Interviewer: The target is a single-stranded DNA-binding protein from Bacteroidota: MNTLRNSVRLFGNVGQDPEIKTLENGNKLAKFSLATTEKFRDSKGEITEETTWHNLVVWGKQADTIEKYVKKGEKLLIEGRLTNRSYEAKDGTKKYITEIVVNEFLFAGLPKNKLNNEENVVAESDLPF

The starting minibinder is: GDDELREFMRFVRELLRRHLNGNSRRFELFEALAREYWRELYDEYSLEEFKELMKEYVKRLNQ

Predicted structure:
Amino acid sequence: MNTLRNSVRLFGNVGQDPEIKTLENGNKLAKFSLATTEKFRDSKGEITEETTWHNLVVWGKQADTIEKYVKKGEKLLIEGRLTNRSYEAKDGTKKYITEIVVNEFLFAGLPKNKLNNEENVVAESDLPF
Amino acid sequence: GDDELREFMRFVRELLRRHLNGNSRRFELFEALAREYWRELYDEYSLEEFKELMKEYVKRLNQ
């Protein structure tokens, strides 16, 4: 069950093929972005879309699954927790990054061959990647 | 309506017990996903078609 203190649920599309790293201790890490797109009515009354980008981090055995099966455009439903960290950029300035450490995920696309041709179209022209 | 959604979700939960038992987080995520797709598509598919779609989807989760 998700903790009340720090829980995030996101439903969206993978922005780039995941970056995989294996650390010196053998632990595996997968990093990728997830785009969530929401529709809303703007001040002129027209429907617009807002896309939010999220940085996801997956550790361990789940990173193996990400490496094998997740590509750009894949639709995922995830549950995880927020983390914030900082680092020093090359120019000496302090930068901040928010990452979501994934606790659990599902492949969220319905079987594409039988249900929905629209997913094939949406992955190319309508997403902000 | 509401009665069909209840029957669909009962079916989904039974399907999940058979295939995802022991992983409560995945169970909860799949349940939420099934409910969301019902809301989006219920007027395009019959209840029996939805049940078949969920059977196919769960098979893919176990791969």

Where do they meet?

Designer: The binder's second helix lies across target strands bearing R9, F11, L77, E79, E104 and L106. Its third helix meets the loop running from target A108 to L115. The structures are computed, and every change in binding is a prediction rather than a measurement. Each round alters the best design so far, the template.

Interviewer: What do L33W and Y37R do?

Designer: In the second helix, L33 touches target F11 and A108, while Y37 touches L110 and hydrogen-bonds to the A108 backbone. The pair is predicted to be deleterious. No reliable pose emerges. Tryptophan may be too bulky, but either substitution could be responsible.

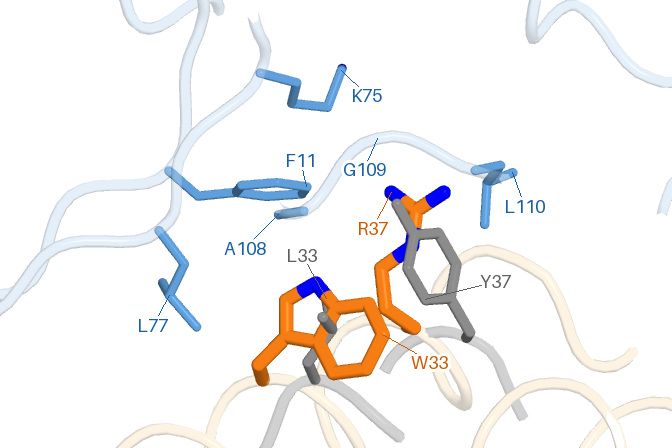
L33W and Y37R near target F11, A108 and L110, with old side chains gray, new ones orange and target residues blue. Only one of the repeated predictions is pictured each time, with dashes for its possible hydrogen bonds; the text goes by what most predictions agree on, which may be fewer bonds.

Interviewer: And L33N with Y45R?

Designer: Besides L33, this replaces a binder loop tyrosine resting on target L115. The variant is a poorer predicted binder, again without a dependable pose. Both substitutions put polar groups at hydrophobic contacts, which could explain it.

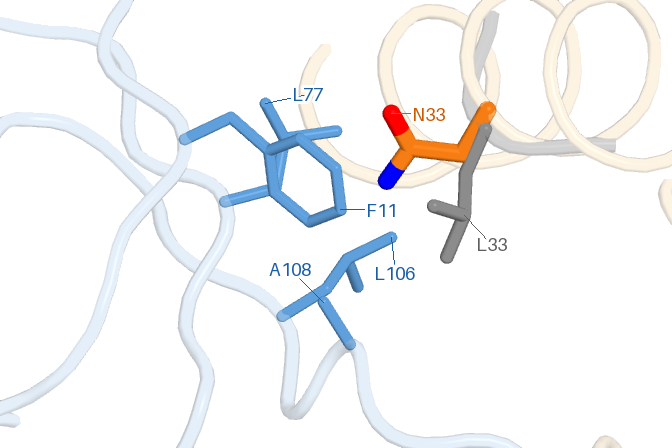
L33N, laid onto the earlier pose, near target F11, L77 and A108.

Interviewer: What about Y37I with E49Q?

Designer: Y37 holds that backbone hydrogen bond, while E49, in the third helix, has no lasting target contact. The predicted effect is positive, making this the template. I37 only grazes target A108, but the pose shifts: binder Y57 gains packing and a backbone hydrogen bond at target G109, and binder E56 reaches P111. The third helix may sit better, though neither substitution can be credited alone.

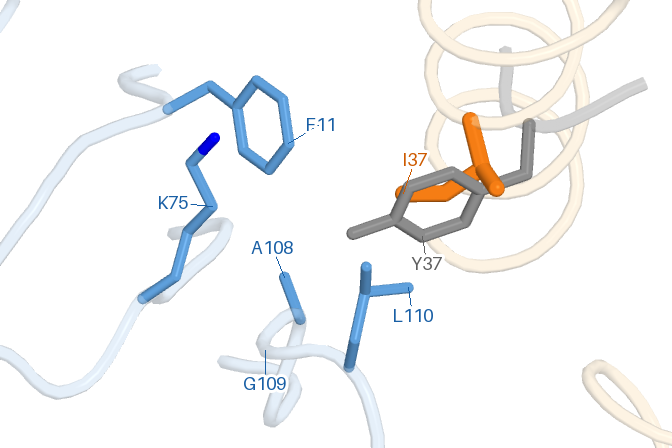
Y37I beside target A108, G109 and L110.

Interviewer: How does R25F fare?

Designer: R25, in the second helix, forms a salt bridge with target E79 and leans on E104. The calculation disfavors the substitution. Phenylalanine contacts target M1 instead, while binder L29 loses E104 and E56 loses P111. A large nonpolar ring probably suits this acidic patch poorly.

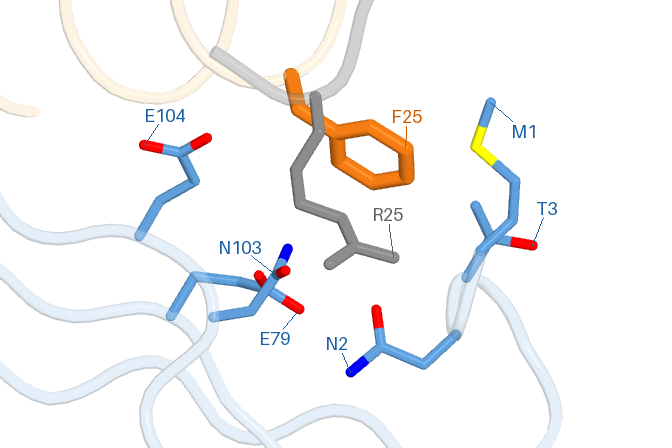
R25F near target M1, E79 and E104.

Interviewer: What happens with E40K?

Designer: E40, further along that helix, just brushes target F11 and K75. The substitution is predicted to be strongly deleterious. Lysine settles against F11 and the pose moves. Binder F30, L33 and I37 gain contacts, but L29 loses target R9 and L77, and R25 loses E104. Positive charge near K75 may push the helix out of place.

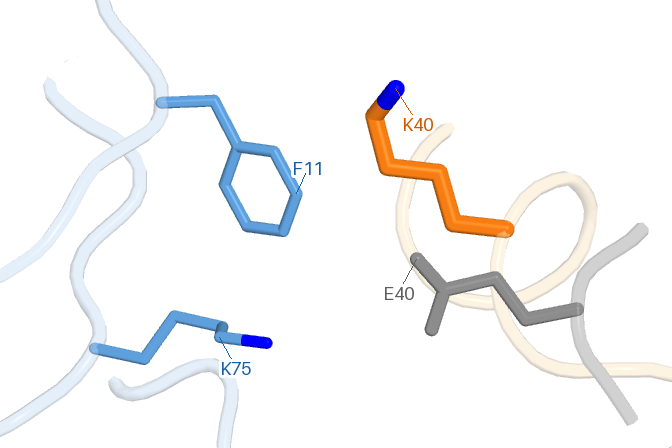
E40K beside target F11 and K75.

Interviewer: And R25T?

Designer: This again replaces the arginine paired with target E79. The variant is a better predicted binder and becomes the template. Threonine fits against both E79 and E104. Binder N23 now hydrogen-bonds to E104, L29 reaches I78, and Y57 touches P111. A short side chain may allow closer seating that outweighs the salt bridge.

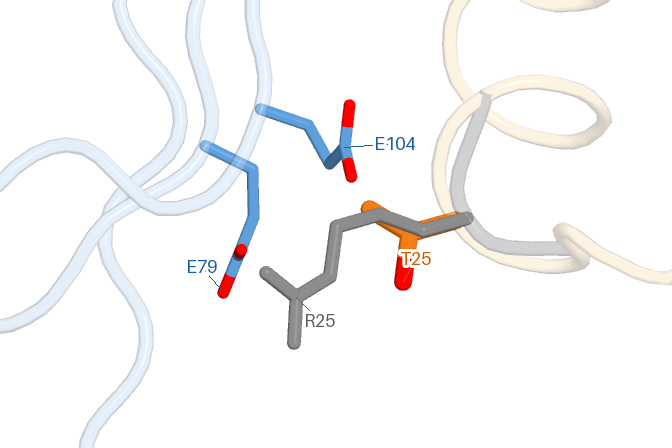
R25T by target E79 and E104, with the old binder laid onto the new pose.

Interviewer: Next door, what does R26H do?

Designer: R26 lies against target E104 and forms a salt bridge with it. The predicted effect is strongly negative. Histidine hydrogen-bonds to E104, and binder L33 gains L77 and L106, but the N23 hydrogen bond goes, as do the T25 contact with E79 and the L29 contact with I78. A shorter, mostly neutral ring seems a poor replacement for a flexible cation.

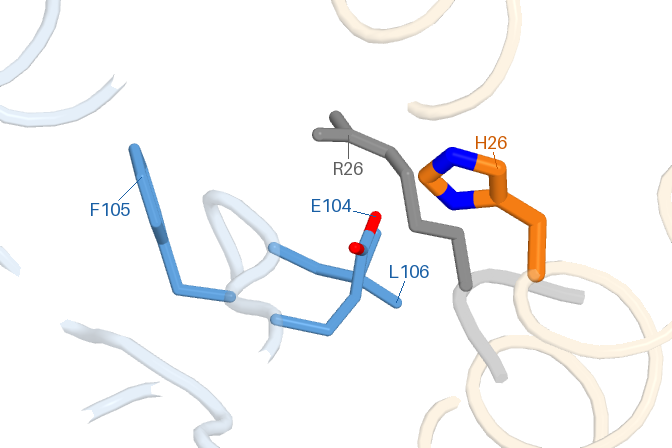
R26H near target E104 and L106.

Interviewer: What about L29Y?

Designer: Binder L29 nestles among target R9, L77, I78, E79, E104 and L106. Tyrosine is heavily disfavored by the calculation. The binder has no trustworthy placement, probably because this enclosed spot cannot take the ring.

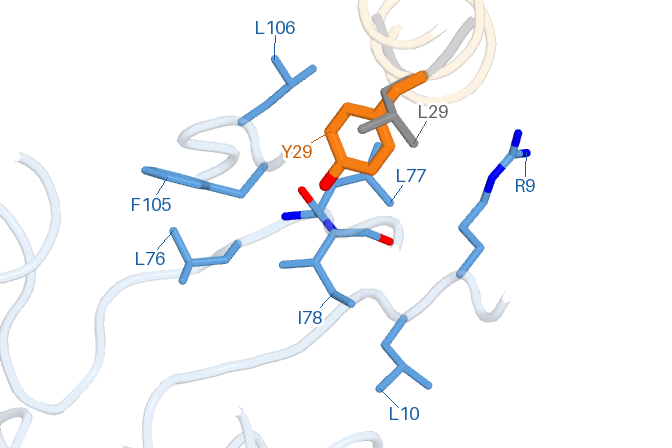
L29Y, laid onto the earlier pose, among target R9, L77, I78 and L106.

Interviewer: And R26K?

Designer: The arginine is still paired with target E104. Lysine is predicted to be beneficial and joins the template. It lies along E104 and L106 without a salt bridge. Its slim chain may fit the leucine better while keeping positive charge near the glutamate.

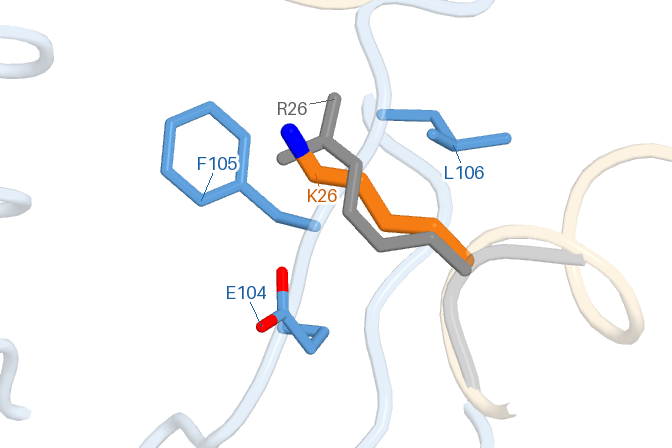
R26K beside target E104 and L106.

Interviewer: What comes of K26R with Y57R?

Designer: K26 has those two contacts. Y57, in the third helix, covers target A108, G109 and P111 and hydrogen-bonds to the backbones of the first two. This is a much poorer predicted binder. R26 regains its salt bridge but loses L106. R57 bonds to the F107 and G109 backbones and touches L110, while binder R60 loses a salt bridge to target E74. Losing the ring may add to the cost of undoing R26K.

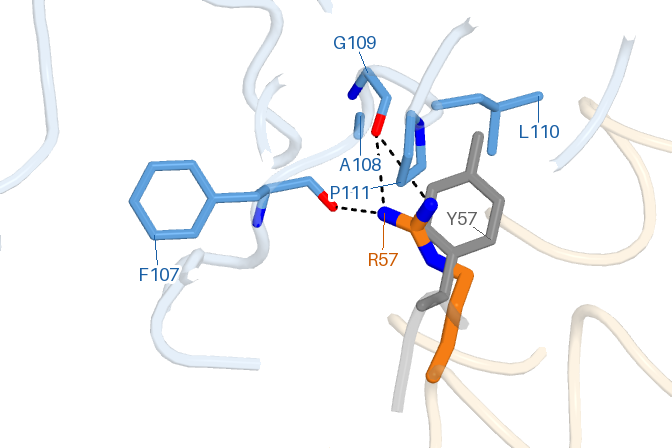
Y57R along the target segment from F107 to P111.

Interviewer: How about T25R?

Designer: T25 rests on target E79 and E104. The calculation disfavors the reversal. Arginine touches both and restores the E79 salt bridge, but binder N23 loses its hydrogen bond to E104. That supports the idea that a small residue here helps its neighbor.

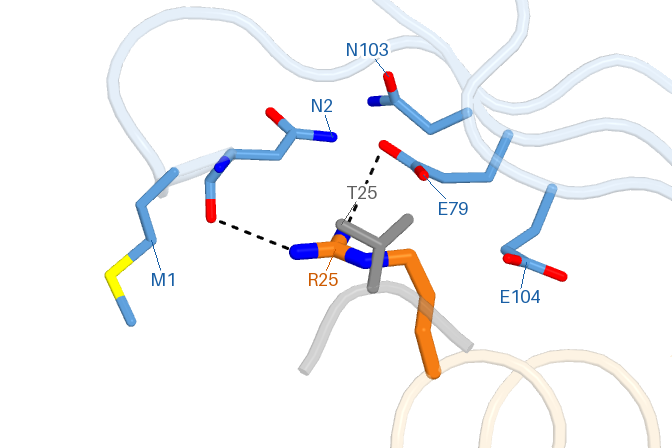
T25R near target E79 and E104.

Interviewer: And K26R with E40D?

Designer: K26 contacts target E104 and L106, while E40 now has no persistent partner. The predicted effect is negative. R26 again trades L106 for the salt bridge, and D40 makes no lasting contact. The earlier preference for lysine could account for this, leaving aspartate's effect uncertain.

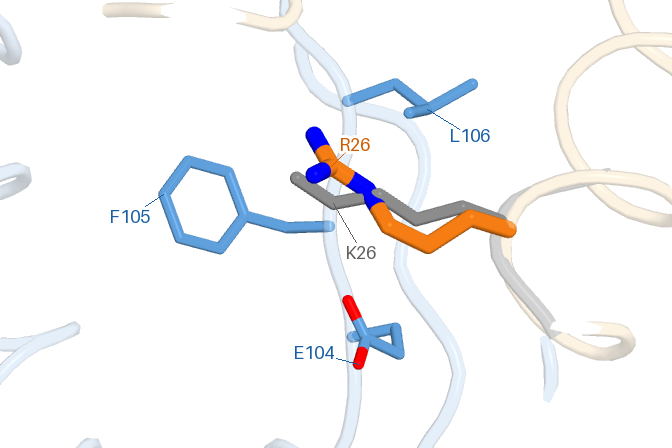
K26R beside target E104 and L106.

Interviewer: What does E36L do?

Designer: E36, in the second helix, only skims target F11. Leucine gives a far poorer predicted binder. It does pack against F11, but the pose shifts and binder L33 loses that ring, although K26 gains a salt bridge to E104 and L29 reaches F105. The new contact may disturb the existing fit.

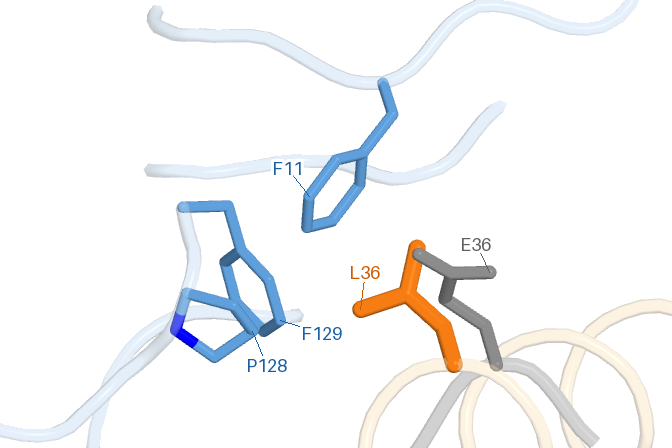
E36L near target F11, P128 and F129.

Interviewer: And E36L together with E52I?

Designer: E36 lies at the edge of target F11, and E52, in the third helix, has no regular target contact. The pair is predicted to be strongly deleterious. L36 again meets F11, I52 finds no partner, and binder L33 gains L106 while N23 loses its hydrogen bond. E36L alone could explain the drop.

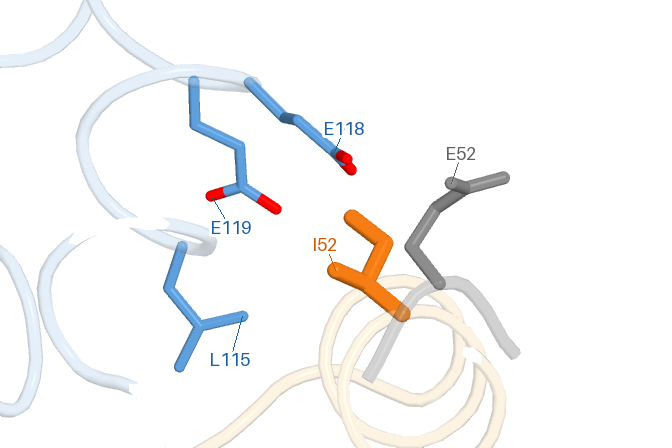
E52I with target L115, E118 and E119.

Interviewer: What about E48R?

Designer: E48, also in the third helix, makes no sustained contact with the target. The substitution is predicted to be neutral, and the template stays. Arginine is equally unengaged, which is probably why the charge reversal matters little.

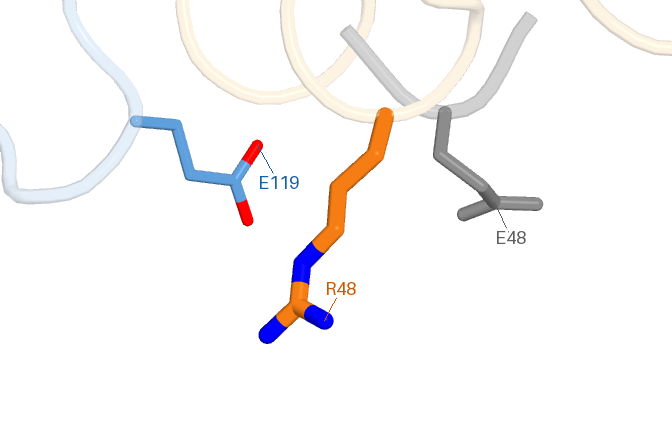
E48R with target E119.

Interviewer: And Y57R by itself?

Designer: Y57 spans target A108, G109 and P111, with its backbone hydrogen bonds. The calculation strongly disfavors arginine. It bonds to the F107 and G109 backbones and touches F129, but the pose moves. Binder K26 loses L106, L33 loses F11, and R60 loses E74. Hydrogen bonds apparently cannot replace the ring's packing on this loop.

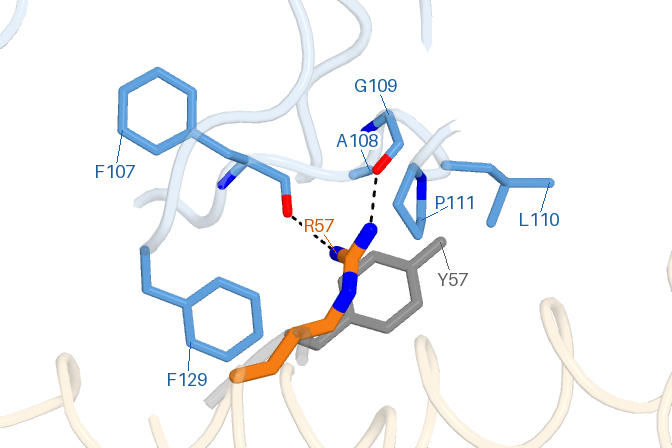
Y57R near target F107, G109, P111 and F129.

Interviewer: What does K55I do?

Designer: K55, in the third helix, has no stable target contact. The variant is a poorer predicted binder. Isoleucine has none either, yet the pose shifts. The contacts do not explain this result.

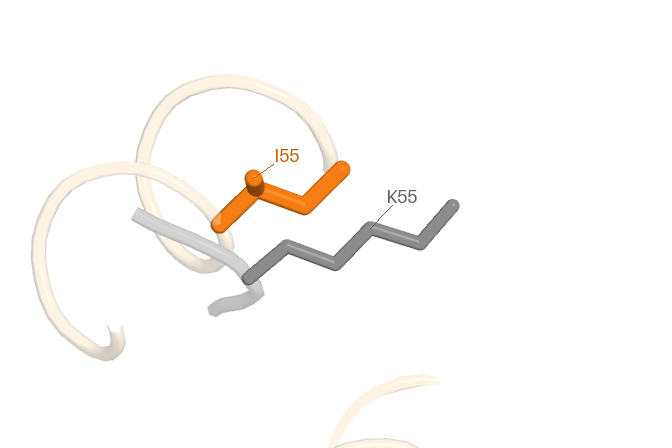
K55I, with no target residue close enough to draw.

Interviewer: Which design comes out best?

Designer: The template carrying R25T, R26K, Y37I and E49Q, a far better predicted binder than the start, with a confidently modelled interface: GDDELREFMRFVRELLRRHLNGNSTKFELFEALAREIWRELYDEYSLEQFKELMKEYVKRLNQ

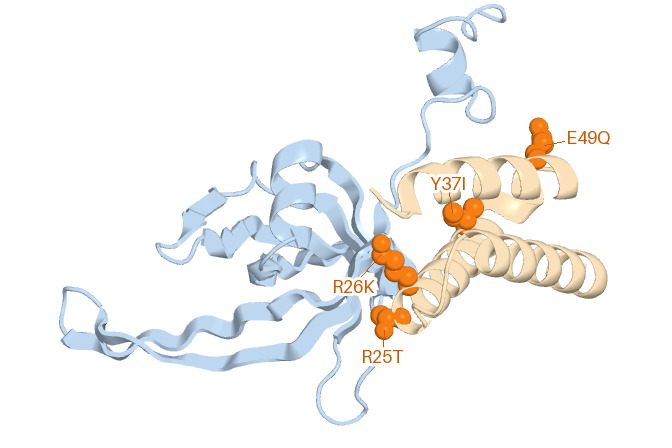
The final complex, target pale blue and binder pale orange, with side chains that differ from the start as orange spheres.

Interviewer: So what does this target want from a binder?

Designer: The predictions favor a compact hydrophobic center, with binder L29 among the strands, F30 on target L106, and L33 on F11 and A108. Beside target E79 and E104, they favor a small threonine at binder position 25, lysine at 26, and N23 free to hydrogen-bond. Along the target loop, they favor tyrosine at binder position 57 for both packing and backbone bonds. Binder Y45, L53 and E56 cover L115 and P111, and R60 pairs with target E74, though none of these is tested alone. Isoleucine at 37 and glutamine at 49 are favored as a pair.

The predictions disfavor rings at binder positions 25, 26 and 29, leucine at 36, lysine at 40, isoleucine at 55 and arginine at 57. At 25 and 26, they prefer close packing to an arginine salt bridge.